# Substitutions in a minibinder against a pyridoxamine 5'-phosphate oxidase-like protein

The target is a bacterial pyridoxamine 5'-phosphate oxidase-like domain-containing protein.

Target sequence: MDLIQEFNRVMNETNRISLATTVDNIPNVRVVNFYNNPQNKKIVYFASFRGSSKTLYLLQNNIVAFTTIPVSNESSEHVRVKNAIVKKSDLTIYDLKNGFIKKLPSYKKIIEKAGDILDVYEISFNEADVILDLGKGGKVTF

Starting binder sequence: SMTPEELDARDRRLADEIIRLYKQVKASQAAKASGEGEPEVADARIESLLAQIRALIARLTPVYAQIISYLLGE

Here is the predicted structure of the unmutated complex.
């Protein structure tokens, strides 16, 4: 089993993550759409409206975890990442728009209408758990 | 029923209104943070604006509603 290839496949096939944050030992979780550049497997991007509450939580504690959300109720395939670091990206949504639109075509009209009030965040990680089925998968280190 | 082009045009119009209301939410939150006016009045205004935004999101096509909801989410 080539775990790097399975990581890439699962990341390419999914478009949402559940992103977990913690402030003062109180966890919170929400869903975001994401983009990952195949040329840099260690970074996941997501956008947020400027000033949203999730961005304030990240300023207080930038250590996060996430899971991709399986493509259907018939699939258990997902990628889990723990101890990841979030930062506001120097890239804009316009710099990444082709990647976001290829991942999610409906993002095109969002960027056209609201691109100037969107901020992009980077989730950086050195390892991931790939879960394919009961007892199938493993840890990938980058 | 509506064509894809008609649905897209409606989604764009609703999104314009959502963005306009969101800017008012941010302005009201900033005014509250600077000590302008009564906090309870500011809270009621913010909640009213958020309720209007939620109602508009409910009228969007499902995929677009999801993307906007995630962008706004906590």
């Amino acid at each position: 089993m080539d775990l790097i290839q399975e990581f890439n496949r699962v990341m390419n096939e999914t478009n949402r993550i559940s992103l977990a944050t913690t402030v003062d030992n109180i966890p919170n979780v929400r869903v975001v759409n994401f983009y990952n550049n195949p040329q840099n497997k260690k970074i996941v991007y997501f956008a947020s409206f400027r000033g949203s509450s999730k961005t304030l939580y990240l300023l207080q504690n930038n250590i996060v975890a996430f899971t991709t959300i399986p493509v259907s109720n018939e699939s258990s395939e997902h990628v889990r990442v723990k101890n990841a670091i979030v930062k506001k990206s120097d890239l804009t949504i316009y710099d990444l728009k082709n990647g976001f639109i290829k991942k999610l075509p409906s993002y095109k009209k969002i960027i056209e209408k609201a691109g100037d009030i969107l901020d992009v965040y980077e989730i950086s990680f050195n390892e991931a758990d790939v879960i394919l089925d009961l007892g199938k998968g493993g840890k990938v280190t980058f | 029923s509506m064509t894809p082009e008609e649905l897209d045009a409606r989604d764009r119009r609703l999104a314009d209104e959502i963005i306009r209301l969101y800017k008012q939410v941010k302005a009201s939150q900033a005014a509250k943070a600077s000590g302008e006016g009564e906090p309870e009045v500011a809270d009621a205004r913010i909640e009213s604006l958020l309720a209007q935004i939620r109602a508009l999101i409910a009228r969007l096509t499902p995929v677009y509603a999801q993307i906007i909801s995630y962008l706004l989410g906590e």

Every structure and outcome described here is a computed prediction, and none has been measured.

## Leucine 71 to tyrosine

With the starting binder as the current lead, what happens on changing leucine 71 to tyrosine in helix 3?

Result: The design is a far poorer predicted binder, and the current lead stays. Leu71 rests against the target's Ala47, Phe49 and Leu118, while its backbone hydrogen-bonds to target Phe49 and Lys54. With tyrosine, the binder cannot be reliably placed. A bulky ring with a polar tip probably suits this nonpolar site badly.

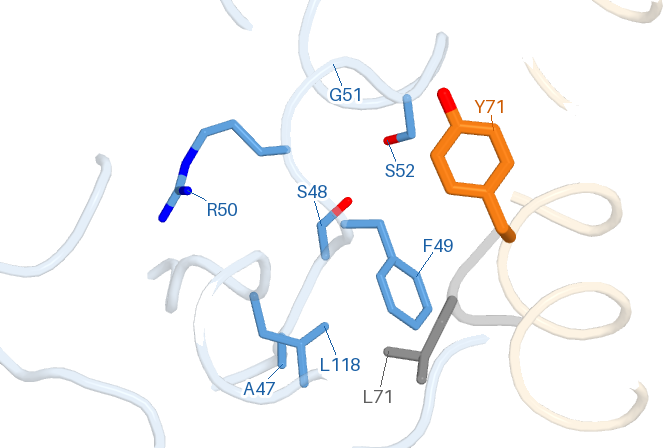
Leucine 71 (gray) to tyrosine (orange), with target residues including Ala47, Phe49 and Leu118 in blue. Here and below, any dashes link polar atoms that lie close in one sampled model; the text follows the consensus of the predictions, so the two can differ.

## Glutamate 74 to lysine

How does the binder respond to a charge reversal at its last residue, glutamate 74 to lysine?

Result: This is expected to hurt greatly, so glutamate stays. Glu74 lies against target Ser53 and hydrogen-bonds through its backbone to target Arg30 and Lys54. The lysine design has no dependable bound arrangement, possibly because those positive target residues repel the new charge.

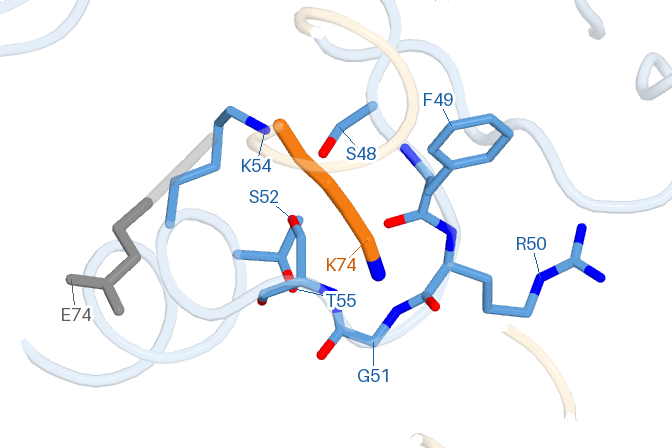
Glutamate 74 to lysine, overlaid on the earlier design's pose, near target Ser52, Lys54 and Thr55.

## Isoleucine 19 to aspartate

In helix 1, what follows from changing isoleucine 19 to aspartate?

Result: A poorer predicted binder emerges and is set aside. Ile19 touches the target's Lys113 and Ala114, whereas aspartate leaves the binder's placement uncertain. Although a lysine is nearby, this position seems to need nonpolar surface more than an opposite charge.

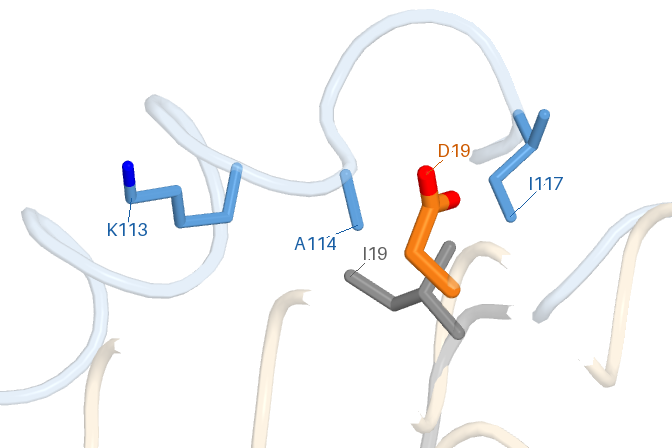
Isoleucine 19 to aspartate, beside target Lys113, Ala114 and Ile117.

## Glycine 37 to leucine

What does changing glycine 37 to leucine do in a binder loop?

Result: Predicted binding is about the same, and glycine is retained. Neither residue keeps any lasting contact with the target, so the added nonpolar side chain presumably has nothing there to cover.

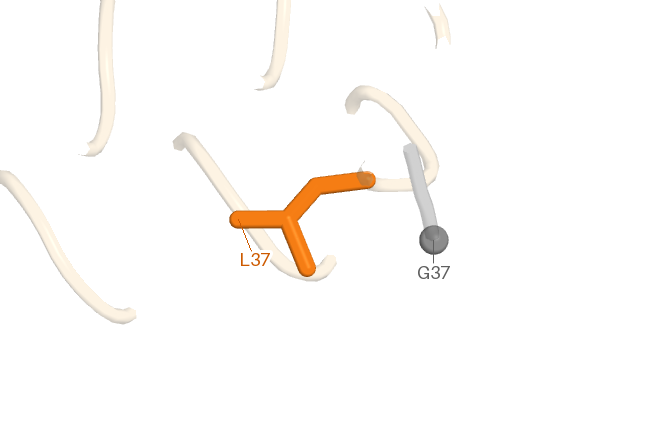
Glycine 37 to leucine, with no target residue near enough to draw.

## Leucine 72 to valine

At the end of helix 3, what is the effect of shortening leucine 72 to valine?

Result: It is expected neither to help nor to hurt, and leucine stays. Both side chains reach target Phe49, and binder Lys26 additionally settles against target Gly51. The smaller nonpolar residue appears sufficient here.

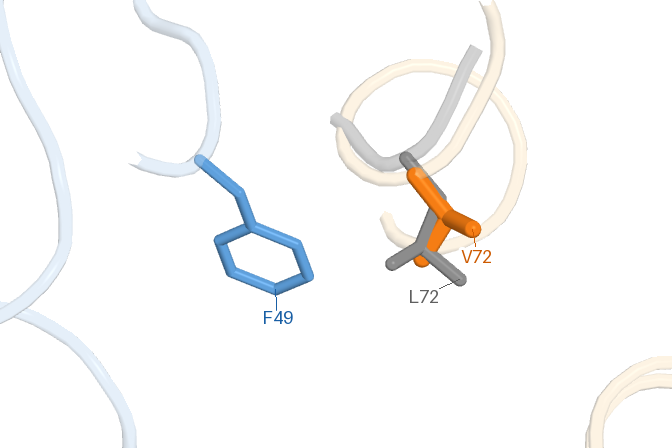
Leucine 72 to valine, next to target Phe49.

## Leucine 71 to phenylalanine

How does a ring without a hydroxyl fare, on changing leucine 71 to phenylalanine?

Result: The design is a poorer predicted binder and is dropped. Phe71 keeps leucine's target partners, reaches Tyr107 and Ile110 as well, and adds a backbone hydrogen bond to target Ser48. These gains do not explain the outcome. A rigid ring may fit less comfortably than leucine, with tyrosine's hydroxyl compounding the problem.

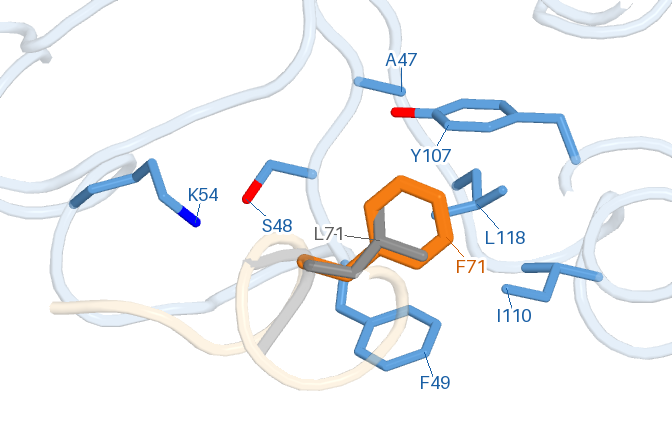
Leucine 71 to phenylalanine, among target Ala47, Phe49, Tyr107, Ile110 and Leu118.

## Tyrosine 64 to glutamate

What comes of trading a ring for a charge in helix 3, tyrosine 64 to glutamate?

Result: The substitution is expected to hurt and is not kept. Tyr64 lies across target Lys109 and Ile110. Glutamate replaces that packing with a salt bridge to Lys109, while binder Arg12 loses its bridge to target Glu112. An ion pair competing with water is probably worth less than the surface the ring covers.

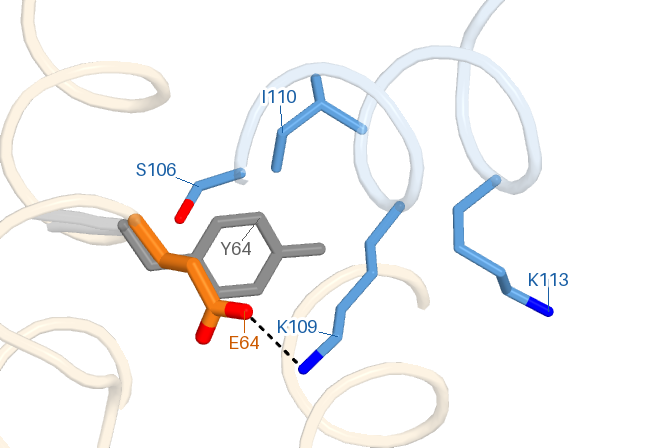
Tyrosine 64 to glutamate, with target Ser106, Lys109, Ile110 and Lys113.

## Glutamate 74 to aspartate

Suppose the last residue keeps its charge but shortens, glutamate 74 to aspartate: what then?

Result: The design is a comparable predicted binder, leaving the current lead in place. Asp74 keeps the backbone hydrogen bond to target Arg30 and still touches target Ser53. It gains hydrogen bonds to Ser53 but loses the backbone link to target Lys54, an exchange that may roughly balance.

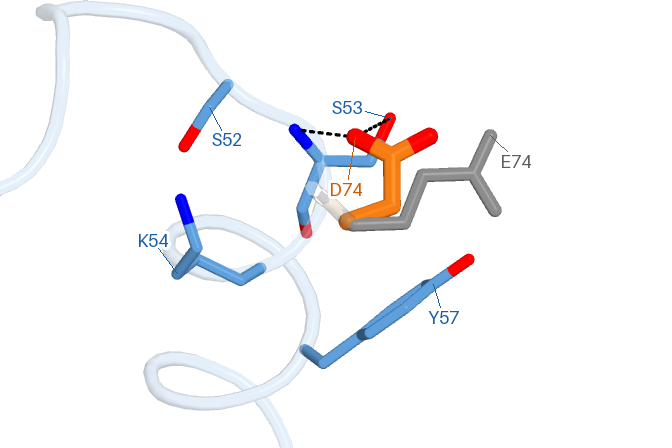
Glutamate 74 to aspartate, near target Ser53, Lys54 and Tyr57.

## Aspartate 16 to phenylalanine

What happens when helix 1 takes the substitution aspartate 16 to phenylalanine?

Result: Little changes in predicted binding, and aspartate remains. Asp16 leans on target Lys113 and forms a salt bridge with it, while Phe16 finds no steady partner. Binder Lys23 gains contact with target Ile117, and binder Lys26 loses its hydrogen bond to target Gly51. The salt bridge appears dispensable.

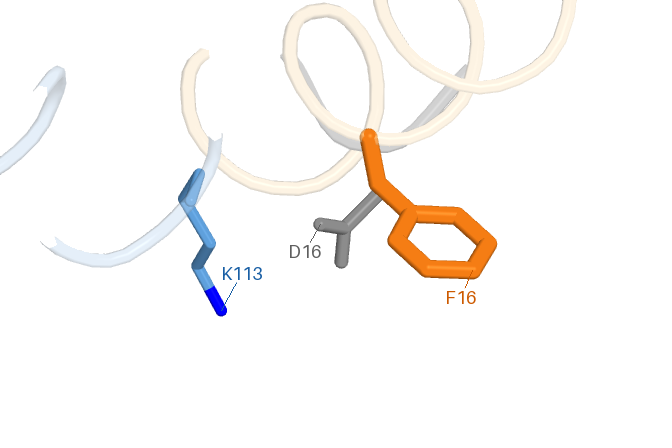
Aspartate 16 to phenylalanine, beside target Lys113.

## Alanine 15 to leucine

One position earlier in helix 1, what is the effect of alanine 15 to leucine?

Result: This design is a far better predicted binder and becomes the current lead. Ala15 has no lasting target contact, but Leu15 reaches Lys109, Ile110 and Lys113 on a target helix. Lysines have long hydrocarbon stems, so together with isoleucine they plausibly offer a nonpolar patch for leucine to bury.

Elsewhere, binder Arg12 comes against target Lys109, and binder Val63 and Tyr64 meet target Ser106. The improvement comes despite the loss of binder Asp11's salt bridge to target Lys109.

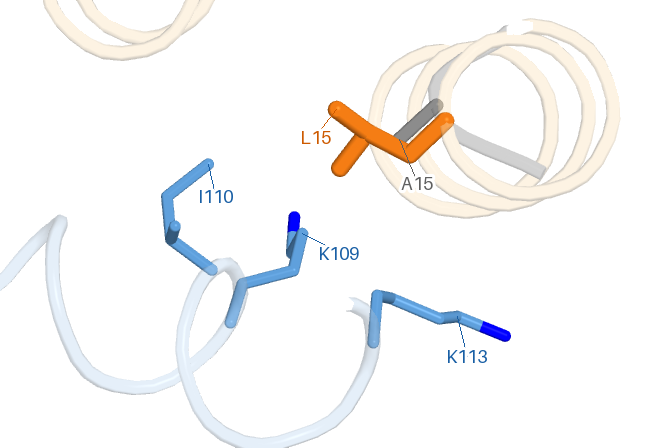
Alanine 15 to leucine, with target Lys109, Ile110 and Lys113.

## Leucine 15 to aspartate

Starting from this current lead, how does leucine 15 to aspartate fare?

Result: It is expected to hurt, so leucine is carried forward. Asp15 touches target Lys113 and forms a salt bridge with it, but no longer reaches target Lys109 or Ile110. Among other shifts, binder Asp11 regains its bridge to Lys109 and binder Val63 leaves target Ser106. Charge pairing again seems a poor replacement for nonpolar coverage.

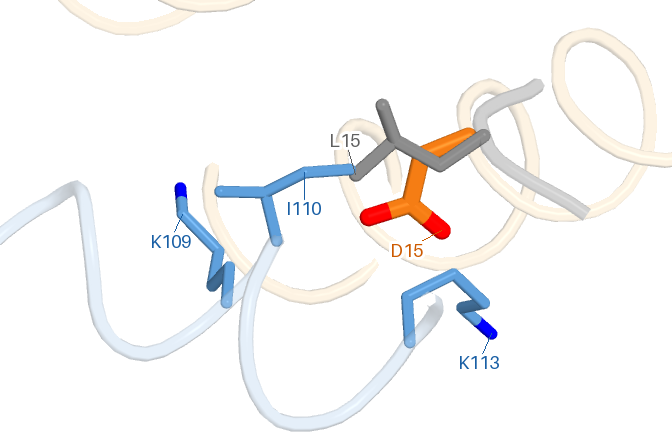
Leucine 15 to aspartate, facing target Lys109, Ile110 and Lys113.

## Isoleucine 68 to valine

What does removing one carbon in helix 3, isoleucine 68 to valine, do?

Result: Predicted binding holds about level, and isoleucine stays. In the current lead, Ile68 touches target Phe49 and Ile110, while valine reaches only Phe49. The loss may matter little because binder Leu15, Tyr64 and Ile67 also cover target Ile110.

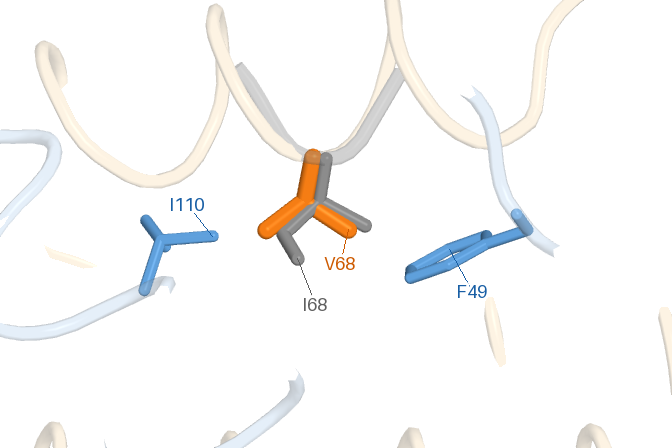
Isoleucine 68 to valine, near target Phe49 and Ile110.

## Isoleucine 67 to leucine

Next door, what follows from swapping isomers, isoleucine 67 to leucine?

Result: The swap gives a poorer predicted binder and is not adopted. Both residues contact target Leu104, Ser106, Tyr107 and Ile110, so their partners alone do not explain the difference. Binder Val63 does lose contact with target Ser106, suggesting that moving the side chain's branch alters how the helix sits.

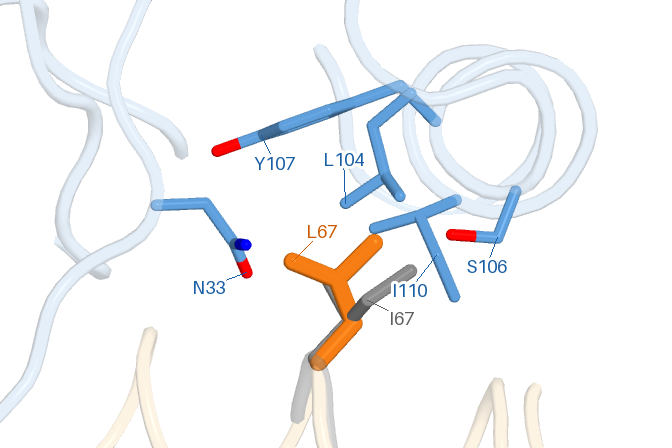
Isoleucine 67 to leucine, among target Leu104, Ser106, Tyr107 and Ile110.

## Glutamate 74 to serine

How does the binder do with a neutral final side chain, glutamate 74 to serine?

Result: No clear change in binding is expected, and glutamate is retained. Ser74 gives up packing against target Ser53, but its backbone still bonds to target Arg30 and also to target Lys54. Taken with the aspartate and lysine designs, this suggests that a negative side chain is optional while a positive one is unwelcome.

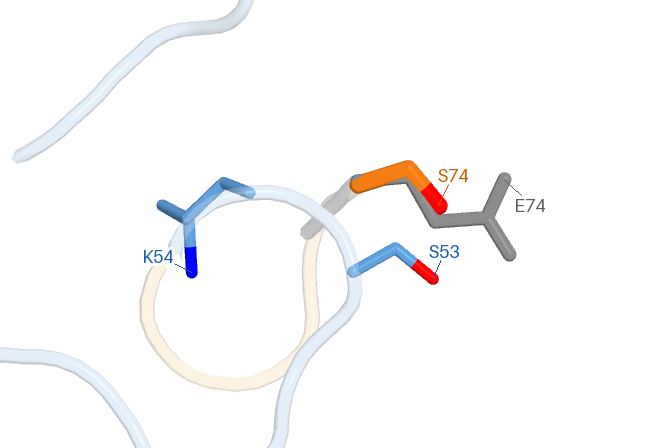
Glutamate 74 to serine, beside target Ser53 and Lys54.

## Lysine 26 to methionine

Further along helix 1, what happens on changing lysine 26 to methionine?

Result: The substitution is expected to help, and this design becomes the current lead. Lys26 touches target Gly51 and hydrogen-bonds to its backbone. Met26 instead lies against target Arg50 and Ile117. Binder Tyr22 and Lys23 also gain contact with Ile117, and binder Ile19 with target Phe49.

A flexible, uncharged side chain probably extends the nonpolar interface, and removing a positive charge near target Arg50 may contribute too.

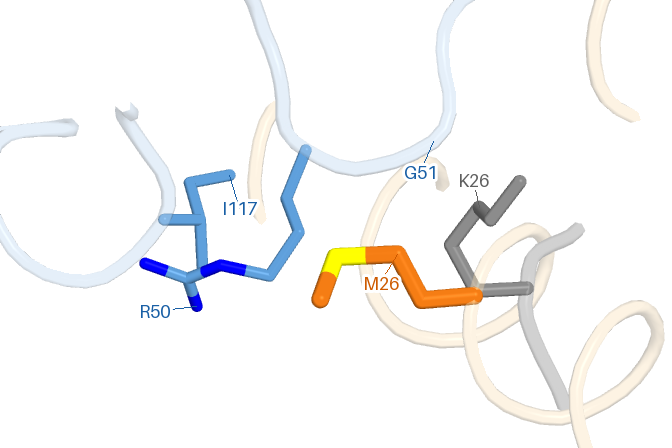
Lysine 26 to methionine, with target Arg50, Gly51 and Ile117.

## Leucine 71 to arginine

With binder Leu15 and Met26 in place, what is the effect of leucine 71 to arginine?

Result: The design is a far poorer predicted binder, so leucine stays. Arg71 preserves the backbone hydrogen bonds and adds side-chain bonds to target Asn33, Tyr107 and the backbone of Ala47. However, binder Ile67 loses contact with target Tyr107, binder Tyr22 with target Ile117, and binder Glu74 loses its backbone bond to target Lys54. The new bonds probably cannot repay the cost of burying a large, charged group.

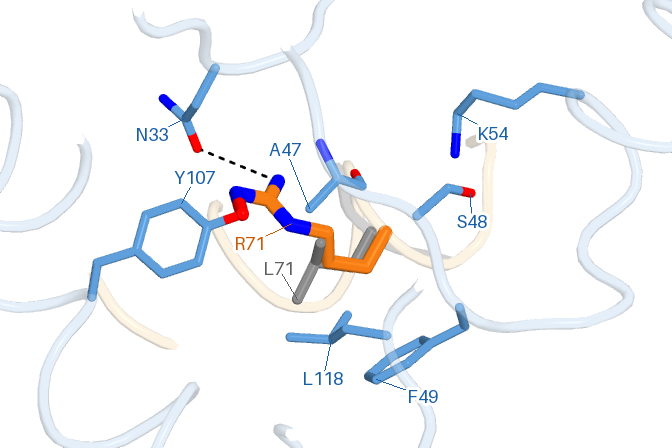
Leucine 71 to arginine, among target Asn33, Ala47, Phe49, Tyr107 and Leu118.

## Aspartate 8 to glutamine

Early in helix 1, what comes of changing aspartate 8 to glutamine?

Result: This is a similar predicted binder, and the current lead stands. Asp8 forms a salt bridge with target Lys109, whereas Gln8 makes no persistent contact. Binder Ile19 also parts from target Phe49 and Ile117, and binder Glu74 from target Tyr57. As at binder position 16, the bridge seems to contribute little.

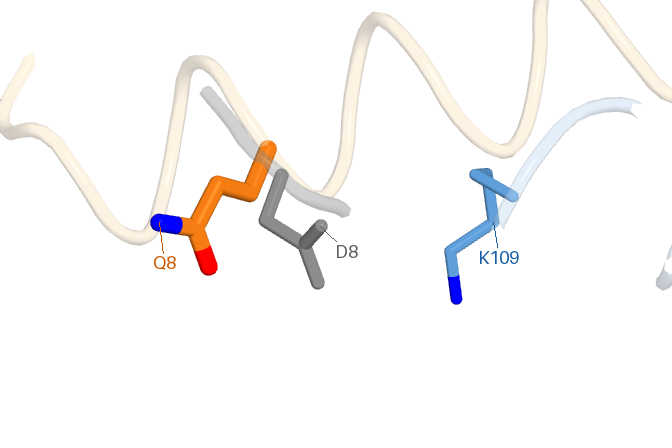
Aspartate 8 to glutamine, near target Lys109.

## Leucine 15 to histidine

How does a polar ring behave in helix 1, with leucine 15 to histidine?

Result: Histidine is expected to hurt and is not kept. It still touches target Lys113 but loses leucine's contacts with target Lys109 and Ile110. Binder Glu74's hydrogen bond to target Tyr57 also disappears. The flat, polar ring apparently covers this patch less well than leucine.

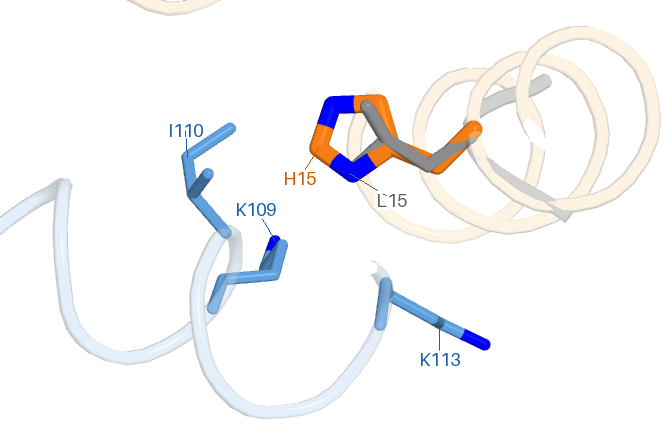
Leucine 15 to histidine, beside target Lys109, Ile110 and Lys113.

## Leucine 15 to glycine

What happens without a side chain there, on changing leucine 15 to glycine?

Result: Glycine makes a poorer predicted binder, and leucine remains. Gly15 only grazes target Lys113. Binder Asp11 recovers its salt bridge to target Lys109, and binder Arg12's backbone bonds to target Lys113, but binder Asp16, Tyr22 and Val63 each lose some packing. Lost nonpolar coverage is the likely cause, perhaps joined by glycine's tendency to loosen helices.

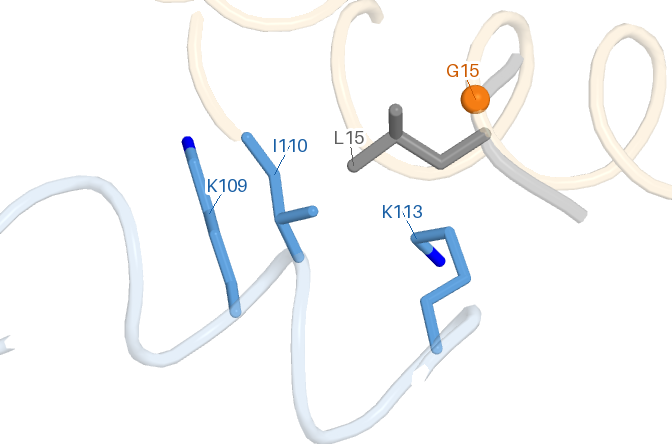
Leucine 15 to glycine, with target Lys109, Ile110 and Lys113.

## The design with alanine 15 to leucine and lysine 26 to methionine

The best design in the series carries these two substitutions. It is a far better predicted binder than the starting one, and its interface is modelled with confidence.

Final binder sequence: SMTPEELDARDRRLLDEIIRLYKQVMASQAAKASGEGEPEVADARIESLLAQIRALIARLTPVYAQIISYLLGE

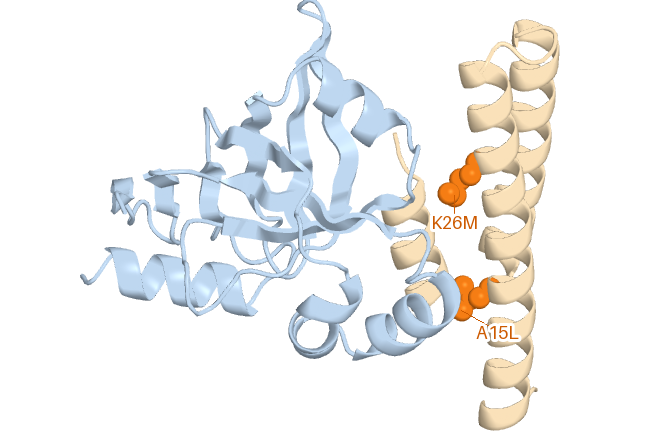
The final complex, with the target pale blue, the binder pale orange and the substituted Leu15 and Met26 side chains as orange spheres.

## What this target wants from a binder

The predictions favor well-fitted nonpolar side chains on helices 1 and 3. On helix 1, that means leucine at 15 against target Lys109, Ile110 and Lys113, isoleucine at 19 by target Ala114, and methionine at 26 against target Arg50 and Ile117. On helix 3, they favor tyrosine at 64, isoleucine at 67 and leucine at 71, whose backbone also bonds to the target strand carrying Phe49. Binder Tyr22 and Tyr70 add packing and hydrogen bonds, though no substitution tests them.

Binder positions 68 and 72 each tolerate valine, position 74 accepts aspartate or serine, and the salt bridges from 8 and 16 appear individually dispensable. The predictions disfavor aromatic rings or arginine at 71, lysine at 74, leucine at 67, small or polar residues at 15, and acidic replacements at 19 or 64, even where a target lysine is within reach.